Mutating a minibinder against a Sphingomonas toxin

The target is a toxin from Sphingomonas, or possibly one domain of it.

Target sequence: MKAIVRLPRAIADLDDIWYYIAQDNPDAAFRTVQRISEATARLRDHPFSGPALEETEFRTISAPPYTIYYKVTDRSVLIVRVLHSARDVRRVSFD

Starting binder: GEEEEKRLVAASRKAKIPAVKRRLAFTEKAIKRIKRYKRLLEEAEGGSKAKVARLARKLRRFQALKKRLLKRLKQLLKEEAEANQ

The two are predicted to dock like this:
């Protein structure tokens, strides 16, 4: 069972999502972040369940309308980005 | 390596506290604005009872969010203190 670690860029992505929603609907903002968290929690026991992102070391899972980008290490699942699924991933930094 | 992963975990923990503090600041500012507008409507002649009720419901939602964010911040600070022991 692997630990879930959200990297700083992913935390910033979640902040952006939260602020966008919370301006008019704080309960929805909380529920959306919670739903994303629940999707990532499944990776503790099934870290390779998300399809590999071709030609990268990353994998993805869905929490519509968002895609969660992650990497698996020996001890952890690193959540690297959380982006709207319509976003062109080829133009996204994973640093 | 194990040392790089330790650095990533520490960076994650350090980033979470400021993020929650920023959400708290936003939420407190929203609460103050809603309270001020609600008071002005309650004191105005011809103020809408329906609009005051809507603001009261919105205020309760932001107050509940504030409580959840404070609970999360308290937990994060406890975890940071335990990591530094």
């Amino acid at each position: 069972m692997k630990a879930i670690v959200r990297l700083p860029r992913a935390i910033a992505d979640l902040d952006d999502i939260w602020y966008y929603i919370a301006q008019d609907n704080p309960d929805a903002a909380f529920r959306t972040v919670q739903r994303i968290s629940e999707a990532t929690a499944r990776l503790r026991d099934h870290p390779f369940s998300g399809p590999a992102l071709e030609e990268t070391e990353f994998r993805t899972i869905s929490a519509p309308p968002y895609t969660i980008y992650y990497k698996v290490t020996d001890r952890s699942v690193l959540i690297v980005r959380v982006l709207h699924s319509a976003r062109d991933v080829r133009r996204v930094s994973f640093d | 390596g194990e040392e790089e992963e330790k650095r990533l975990v520490a960076a994650s923990r350090k980033a979470k506290i400021p993020a929650v503090k920023r959400r708290l600041a936003f939420t407190e500012k929203a609460i103050k604005r809603i309270k001020r507008y609600k008071r002005l409507l309650e004191e105005a002649e011809g103020g809408s009872k329906a609009k005051v009720a809507r603001l009261a419901r919105k205020l309760r939602r932001f107050q509940a969010l504030k409580k959840r964010l404070l609970k999360r911040l308290k937990q994060l600070l406890k975890e940071e203190a335990e990591a530094n022991q």

All structures and mutation effects here come from computer predictions, not measurements.

What happens when the binder's first helix takes two mutations, serine 12 to glycine and phenylalanine 26 to histidine? Result: The variant is predicted to bind worse than the starting design and cannot be placed reliably. Ser12 hydrogen bonds to the backbone of target Arg6, and Phe26 rests on target Trp18, Tyr19, Ala22 and Gln23. Glycine has no hydroxyl and histidine is more polar, so either could be responsible.

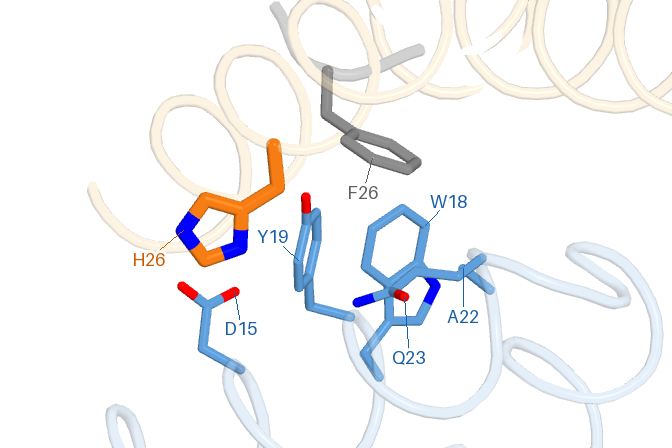
Position 26 as phenylalanine (old, gray) and histidine (new, orange), with target Asp15, Trp18, Tyr19, Ala22 and Gln23 in blue. Dashes in these pictures mark polar contacts in a single prediction; only those that persist from model to model count as bonds in the text.

How about arginine 22 to lysine, with leucine 65 to phenylalanine in the second helix? Result: Predicted affinity is lower, and the binding mode is uncertain. Arg22 forms a salt bridge with target Asp15, while Leu65 touches target Trp18 and Pro26. The charge and the hydrophobicity both survive, so shape may matter at one or both sites.

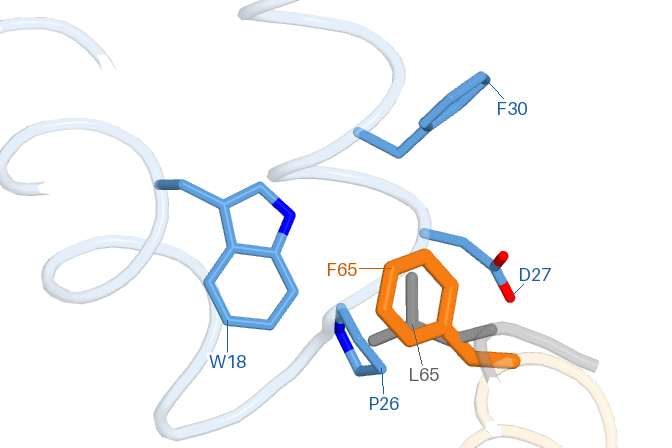
Leucine 65 to phenylalanine, with target Trp18, Pro26, Asp27 and Phe30.

What do leucine 8 to phenylalanine, alanine 11 to leucine and arginine 22 to proline do together? Result: They are predicted to be deleterious, and no trustworthy complex emerges. The first two add bulk near target Leu7 and Pro8. Proline gives up the salt bridge to target Asp15 and tends to disrupt helices, though its share of the loss is unknown.

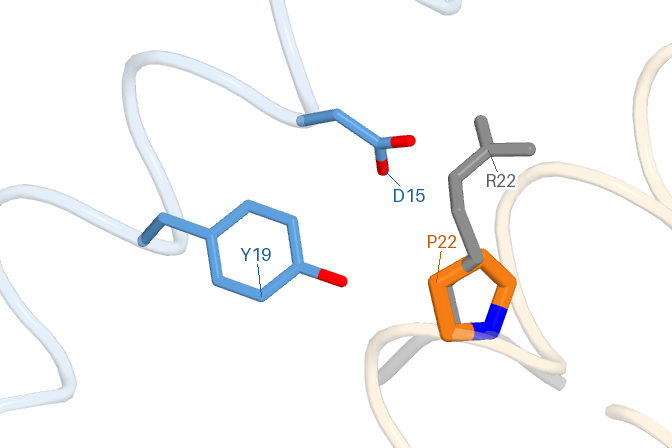
Arginine 22 to proline, overlaid on the earlier pose, with target Asp15 and Tyr19.

What about arginine 23 to tryptophan plus arginine 68 to lysine? Result: This variant is predicted to bind worse, with no clear position on the target. Each arginine pairs with an acid and lies against a ring: Arg23 with target Asp15 and Trp18, Arg68 with target Asp27 and Phe30. Tryptophan lacks the charge, and lysine lacks the flat guanidinium tip.

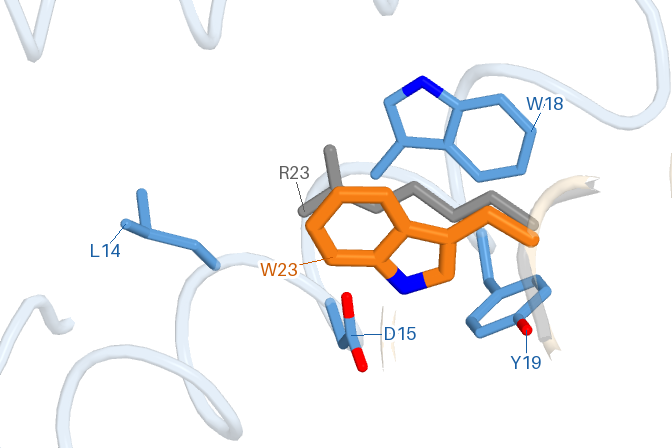
Arginine 23 to tryptophan, overlaid on the earlier pose, with target Leu14, Asp15, Trp18 and Tyr19.

How does the binder respond to leucine 8 to valine and alanine 19 to leucine? Result: Predicted affinity drops, and the docking is unresolved. The shorter valine may not reach target Leu7 as Leu8 does. Ala19 only grazes target Ile11 and Asp15, and a leucine there might crowd them.

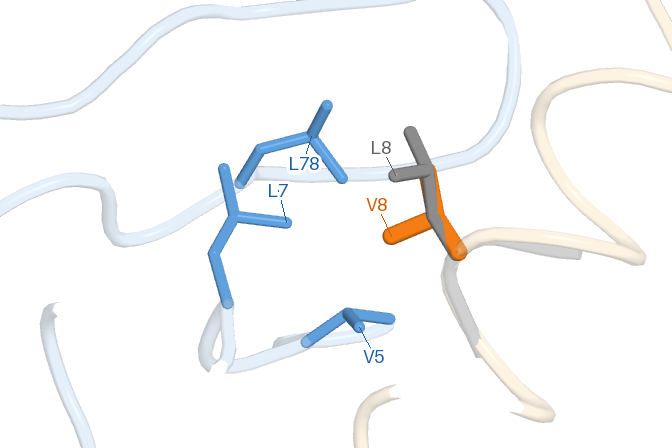
Leucine 8 to valine, with target Val5, Leu7 and Leu78.

What does leucine 8 to lysine do alone? Result: The mutation is predicted to be deleterious, leaving the binder's placement in doubt. Leu8 lies against target Leu7, a hydrophobic partner that probably makes a poor neighbor for a charged amine.

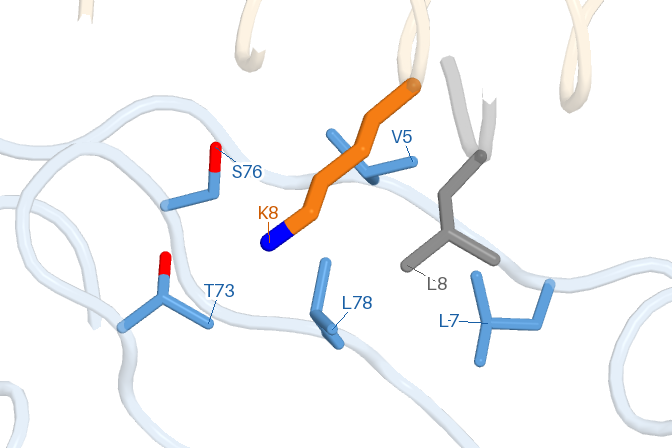
Leucine 8 to lysine, overlaid on the earlier pose, with target Val5, Leu7, Thr73, Ser76 and Leu78.

And serine 12 to phenylalanine? Result: The binder is predicted to bind worse and finds no convincing pose. Phenylalanine cannot make serine's hydrogen bond to the backbone of target Arg6, and its ring may be too large for so close an approach.

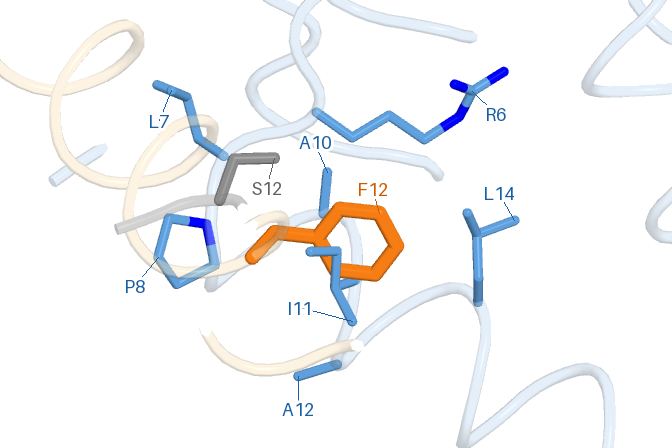
Serine 12 to phenylalanine, overlaid on the earlier pose, with target Arg6, Leu7, Pro8 and Ile11.

What is the effect of arginine 23 to leucine? Result: Predicted affinity is lower, with no dependable model of the complex. Leucine might still touch target Trp18 but cannot pair with target Asp15, which suggests that hydrophobic contact is not enough here.

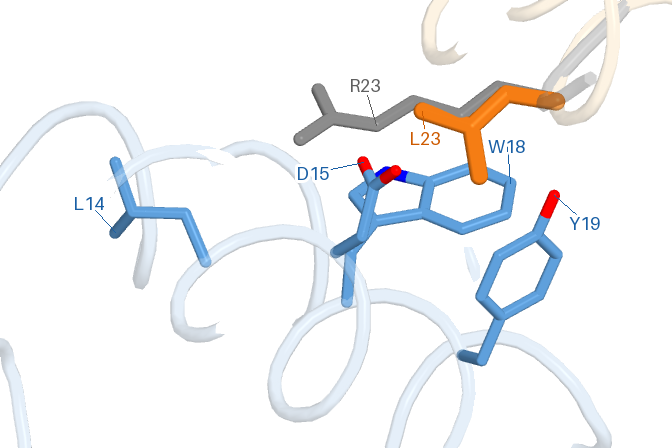
Arginine 23 to leucine, overlaid on the earlier pose, with target Leu14, Asp15, Trp18 and Tyr19.

What follows from alanine 15 to leucine and lysine 16 to glutamine, midway along the first helix? Result: The variant is predicted to bind far better and becomes the best design so far. Leu15 meets target Pro8 and Ile11, as alanine did, but offers more hydrophobic surface. Gln16 keeps the contact with target Ile11 while removing a positive charge near target Arg6. Either could drive the gain. Elsewhere, binder Glu5 trades a hydrogen bond to target Ser76 for a salt bridge to target Arg75, binder Leu8 reaches target Val5, and binder Arg61 loses its salt bridge to target Asp27.

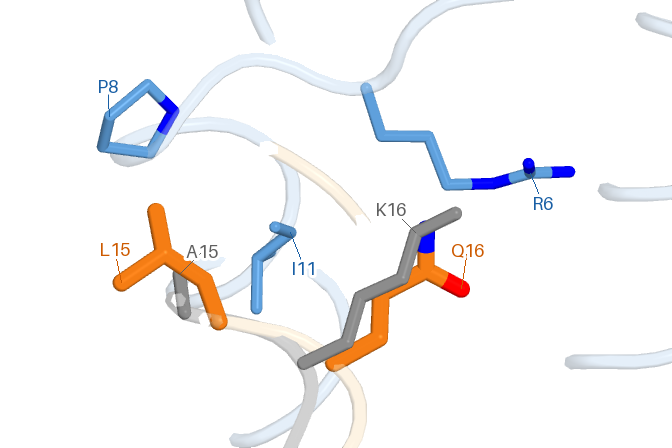
Alanine 15 to leucine and lysine 16 to glutamine, with target Arg6, Pro8 and Ile11.

On this new background, what does arginine 23 to tyrosine do? Result: It is predicted to be strongly deleterious, and the binder no longer docks with any certainty. Like tryptophan and leucine, tyrosine has no positive charge for target Asp15, again pointing to that salt bridge.

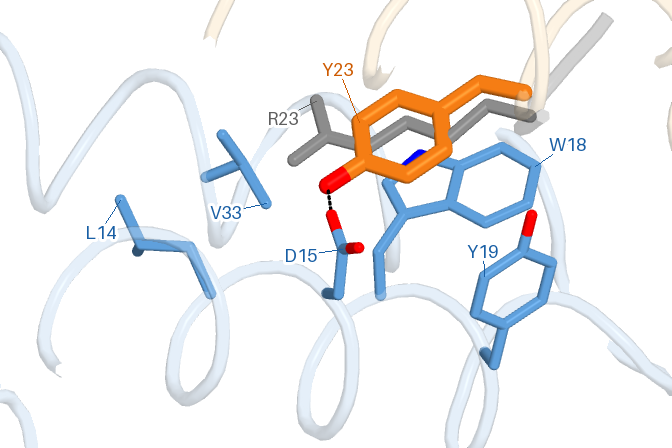
Arginine 23 to tyrosine, with target Leu14, Asp15, Trp18 and Tyr19.

What about phenylalanine 62 to tryptophan in the second helix? Result: Predicted affinity is higher, and the mutation is kept. Both rings sit on target Pro26, and the broader indole may cover it more fully. The gain comes even though binder Phe26 loses touch with target Ala22 and Gln23.

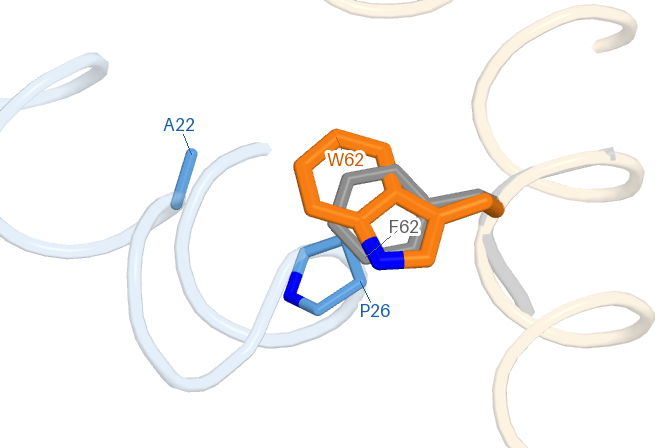
Phenylalanine 62 to tryptophan, with target Ala22 and Pro26.

How do leucine 15 to arginine and glutamine 16 to tyrosine fare? Result: The pair is predicted to bind far worse than the best design so far. Arg15 hydrogen bonds to the backbone of target Arg6 and touches target Leu7 and Pro8, but leaves Ile11. Tyr16 contacts target Arg6 and Ile11. The new contacts may not repay putting a charge on a hydrophobic patch near another arginine.

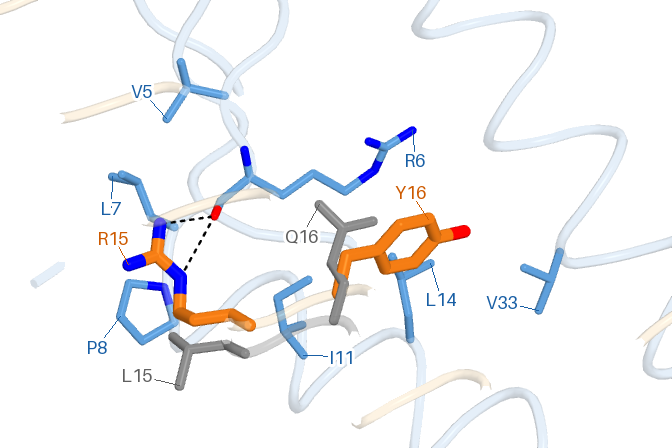
Leucine 15 to arginine and glutamine 16 to tyrosine, with target Arg6, Leu7, Pro8 and Ile11.

What if glutamate 5 to proline, serine 12 to glutamine and glutamine 16 to tryptophan are combined? Result: Predicted affinity is much lower. Gln12 keeps the backbone hydrogen bond to target Arg6, and Trp16 spreads over target Arg6, Ile11 and Leu14. Pro5, however, loses the salt bridge to target Arg75 and the contact with target Ala3. That loss, a distorted helix or crowding by the larger residues could each contribute.

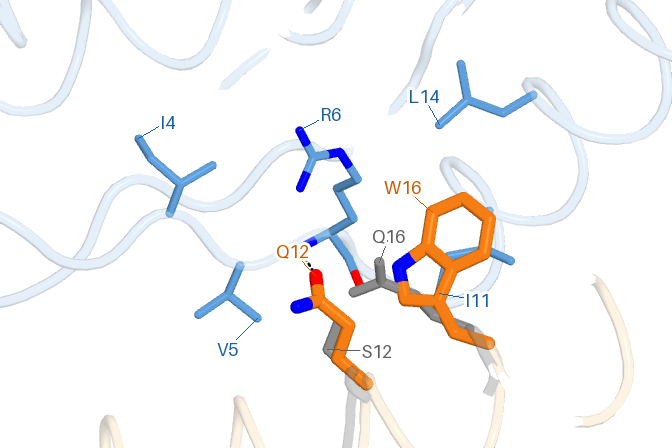
Serine 12 to glutamine and glutamine 16 to tryptophan, with target Val5, Arg6, Ile11 and Leu14.

What comes of alanine 19 to serine, with arginine 72 to glutamate in the second helix? Result: These mutations are predicted to be beneficial, and both carry forward. Ser19 turns a glancing contact into a hydrogen bond with target Asp15. Glu72 only brushes target Phe30, but it replaces a positive charge that sat near target Arg6. Both make chemical sense, and neither is tested alone.

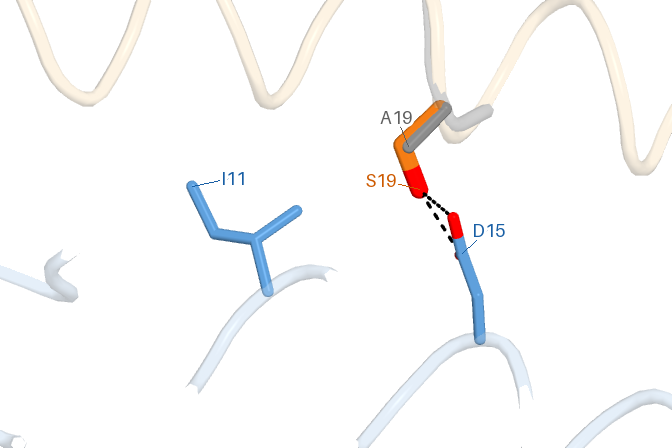
Alanine 19 to serine, with target Ile11 and Asp15.

How about serine 12 to tyrosine, serine 19 to lysine and arginine 68 to glycine? Result: The variant is predicted to bind much worse, and its pose is unreliable. It replaces three polar links at once, to the backbone of target Arg6 and to target Asp15 and Asp27. Glycine also offers nothing to target Phe30 and may loosen the second helix.

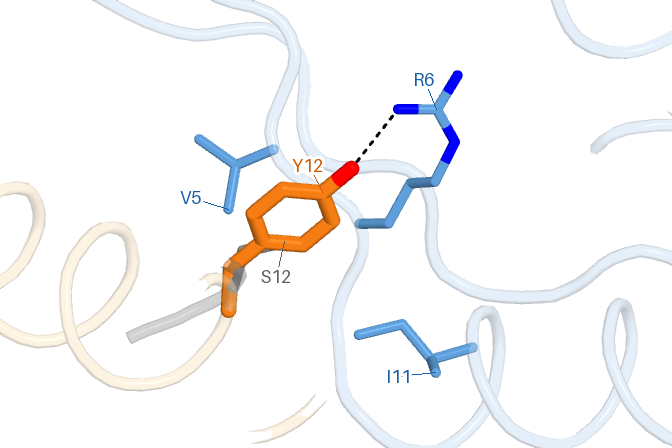
Serine 12 to tyrosine, with target Val5, Arg6 and Ile11.

What happens with alanine 30 to lysine, tyrosine 37 to glutamate and leucine 41 to alanine, further along the first helix? Result: The variant is predicted to bind better and is now the best design so far. None of the original residues consistently touches the target, and of the new ones only Lys30 comes near it, grazing target Gln23. The contacts do not explain this gain.

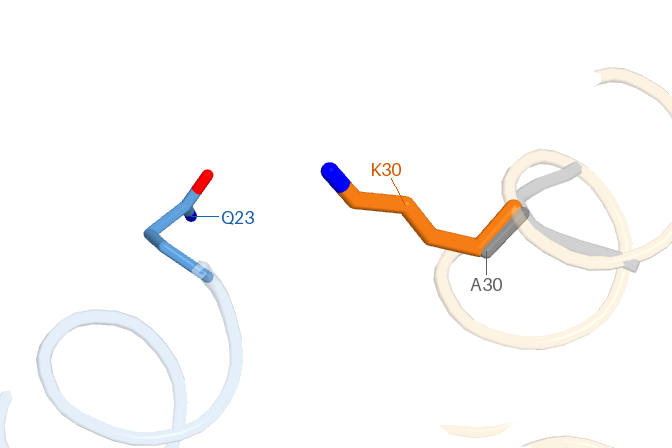
Alanine 30 to lysine, with target Gln23.

What do leucine 15 to threonine and arginine 23 to glutamate do? Result: Predicted affinity falls sharply. Thr15 keeps target Ile11 but loses Pro8. Glu23 still lies against target Trp18, yet puts a negative charge beside target Asp15, probably turning attraction into repulsion.

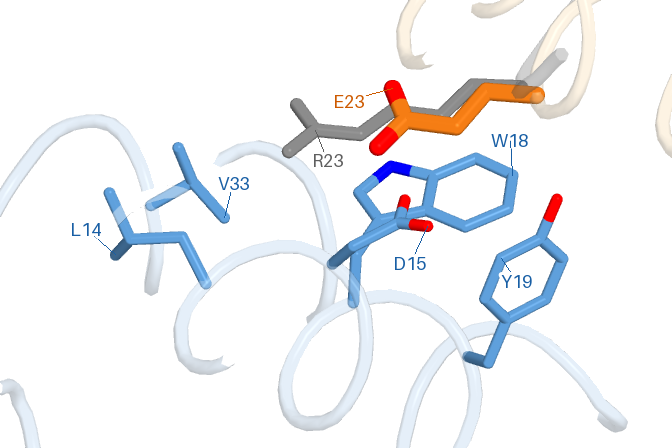
Arginine 23 to glutamate, with target Leu14, Asp15, Trp18 and Tyr19.

The best design overall carries Leu15, Gln16, Ser19, Lys30, Glu37, Ala41, Trp62 and Glu72. It is predicted to bind far better than the starting design, with a confidently modelled interface.

Final binder: GEEEEKRLVAASRKLQIPSVKRRLAFTEKKIKRIKREKRLAEEAEGGSKAKVARLARKLRRWQALKKRLLKELKQLLKEEAEANQ

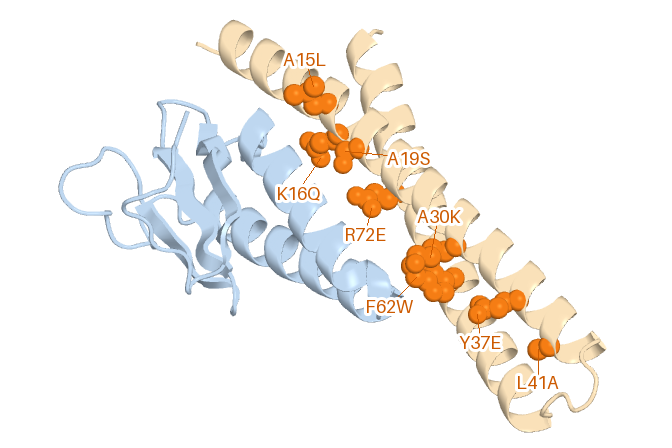
The final complex, with the target pale blue, the binder pale orange and side chains that differ from the start as orange spheres.

For this target, the predictions favor a first helix that surrounds target Asp15 with partners: arginines at binder positions 22 and 23 and a serine at 19. Arg23 has the firmest support, since leucine and tyrosine each lower predicted affinity on their own. Earlier in that helix, the preferred binder residues are an acid at 5 for target Arg75, leucine at 8 for target Val5, a small hydrogen bonder at 12 for the backbone of target Arg6, leucine at 15 for target Pro8 and Ile11, and neutral glutamine at 16.

Around target Trp18, Tyr19, Pro26 and Phe30, the predictions favor hydrophobic cover from binder Phe26, Trp62 and Leu65, with binder Arg61 and Arg68 pairing with target Asp27. They weigh against losing the positive charge at binder position 23, a lysine at 8 and a bulky ring at 12. Positive side chains near target Arg6 and prolines in the first helix also look worth avoiding, though that evidence comes only from combined mutations.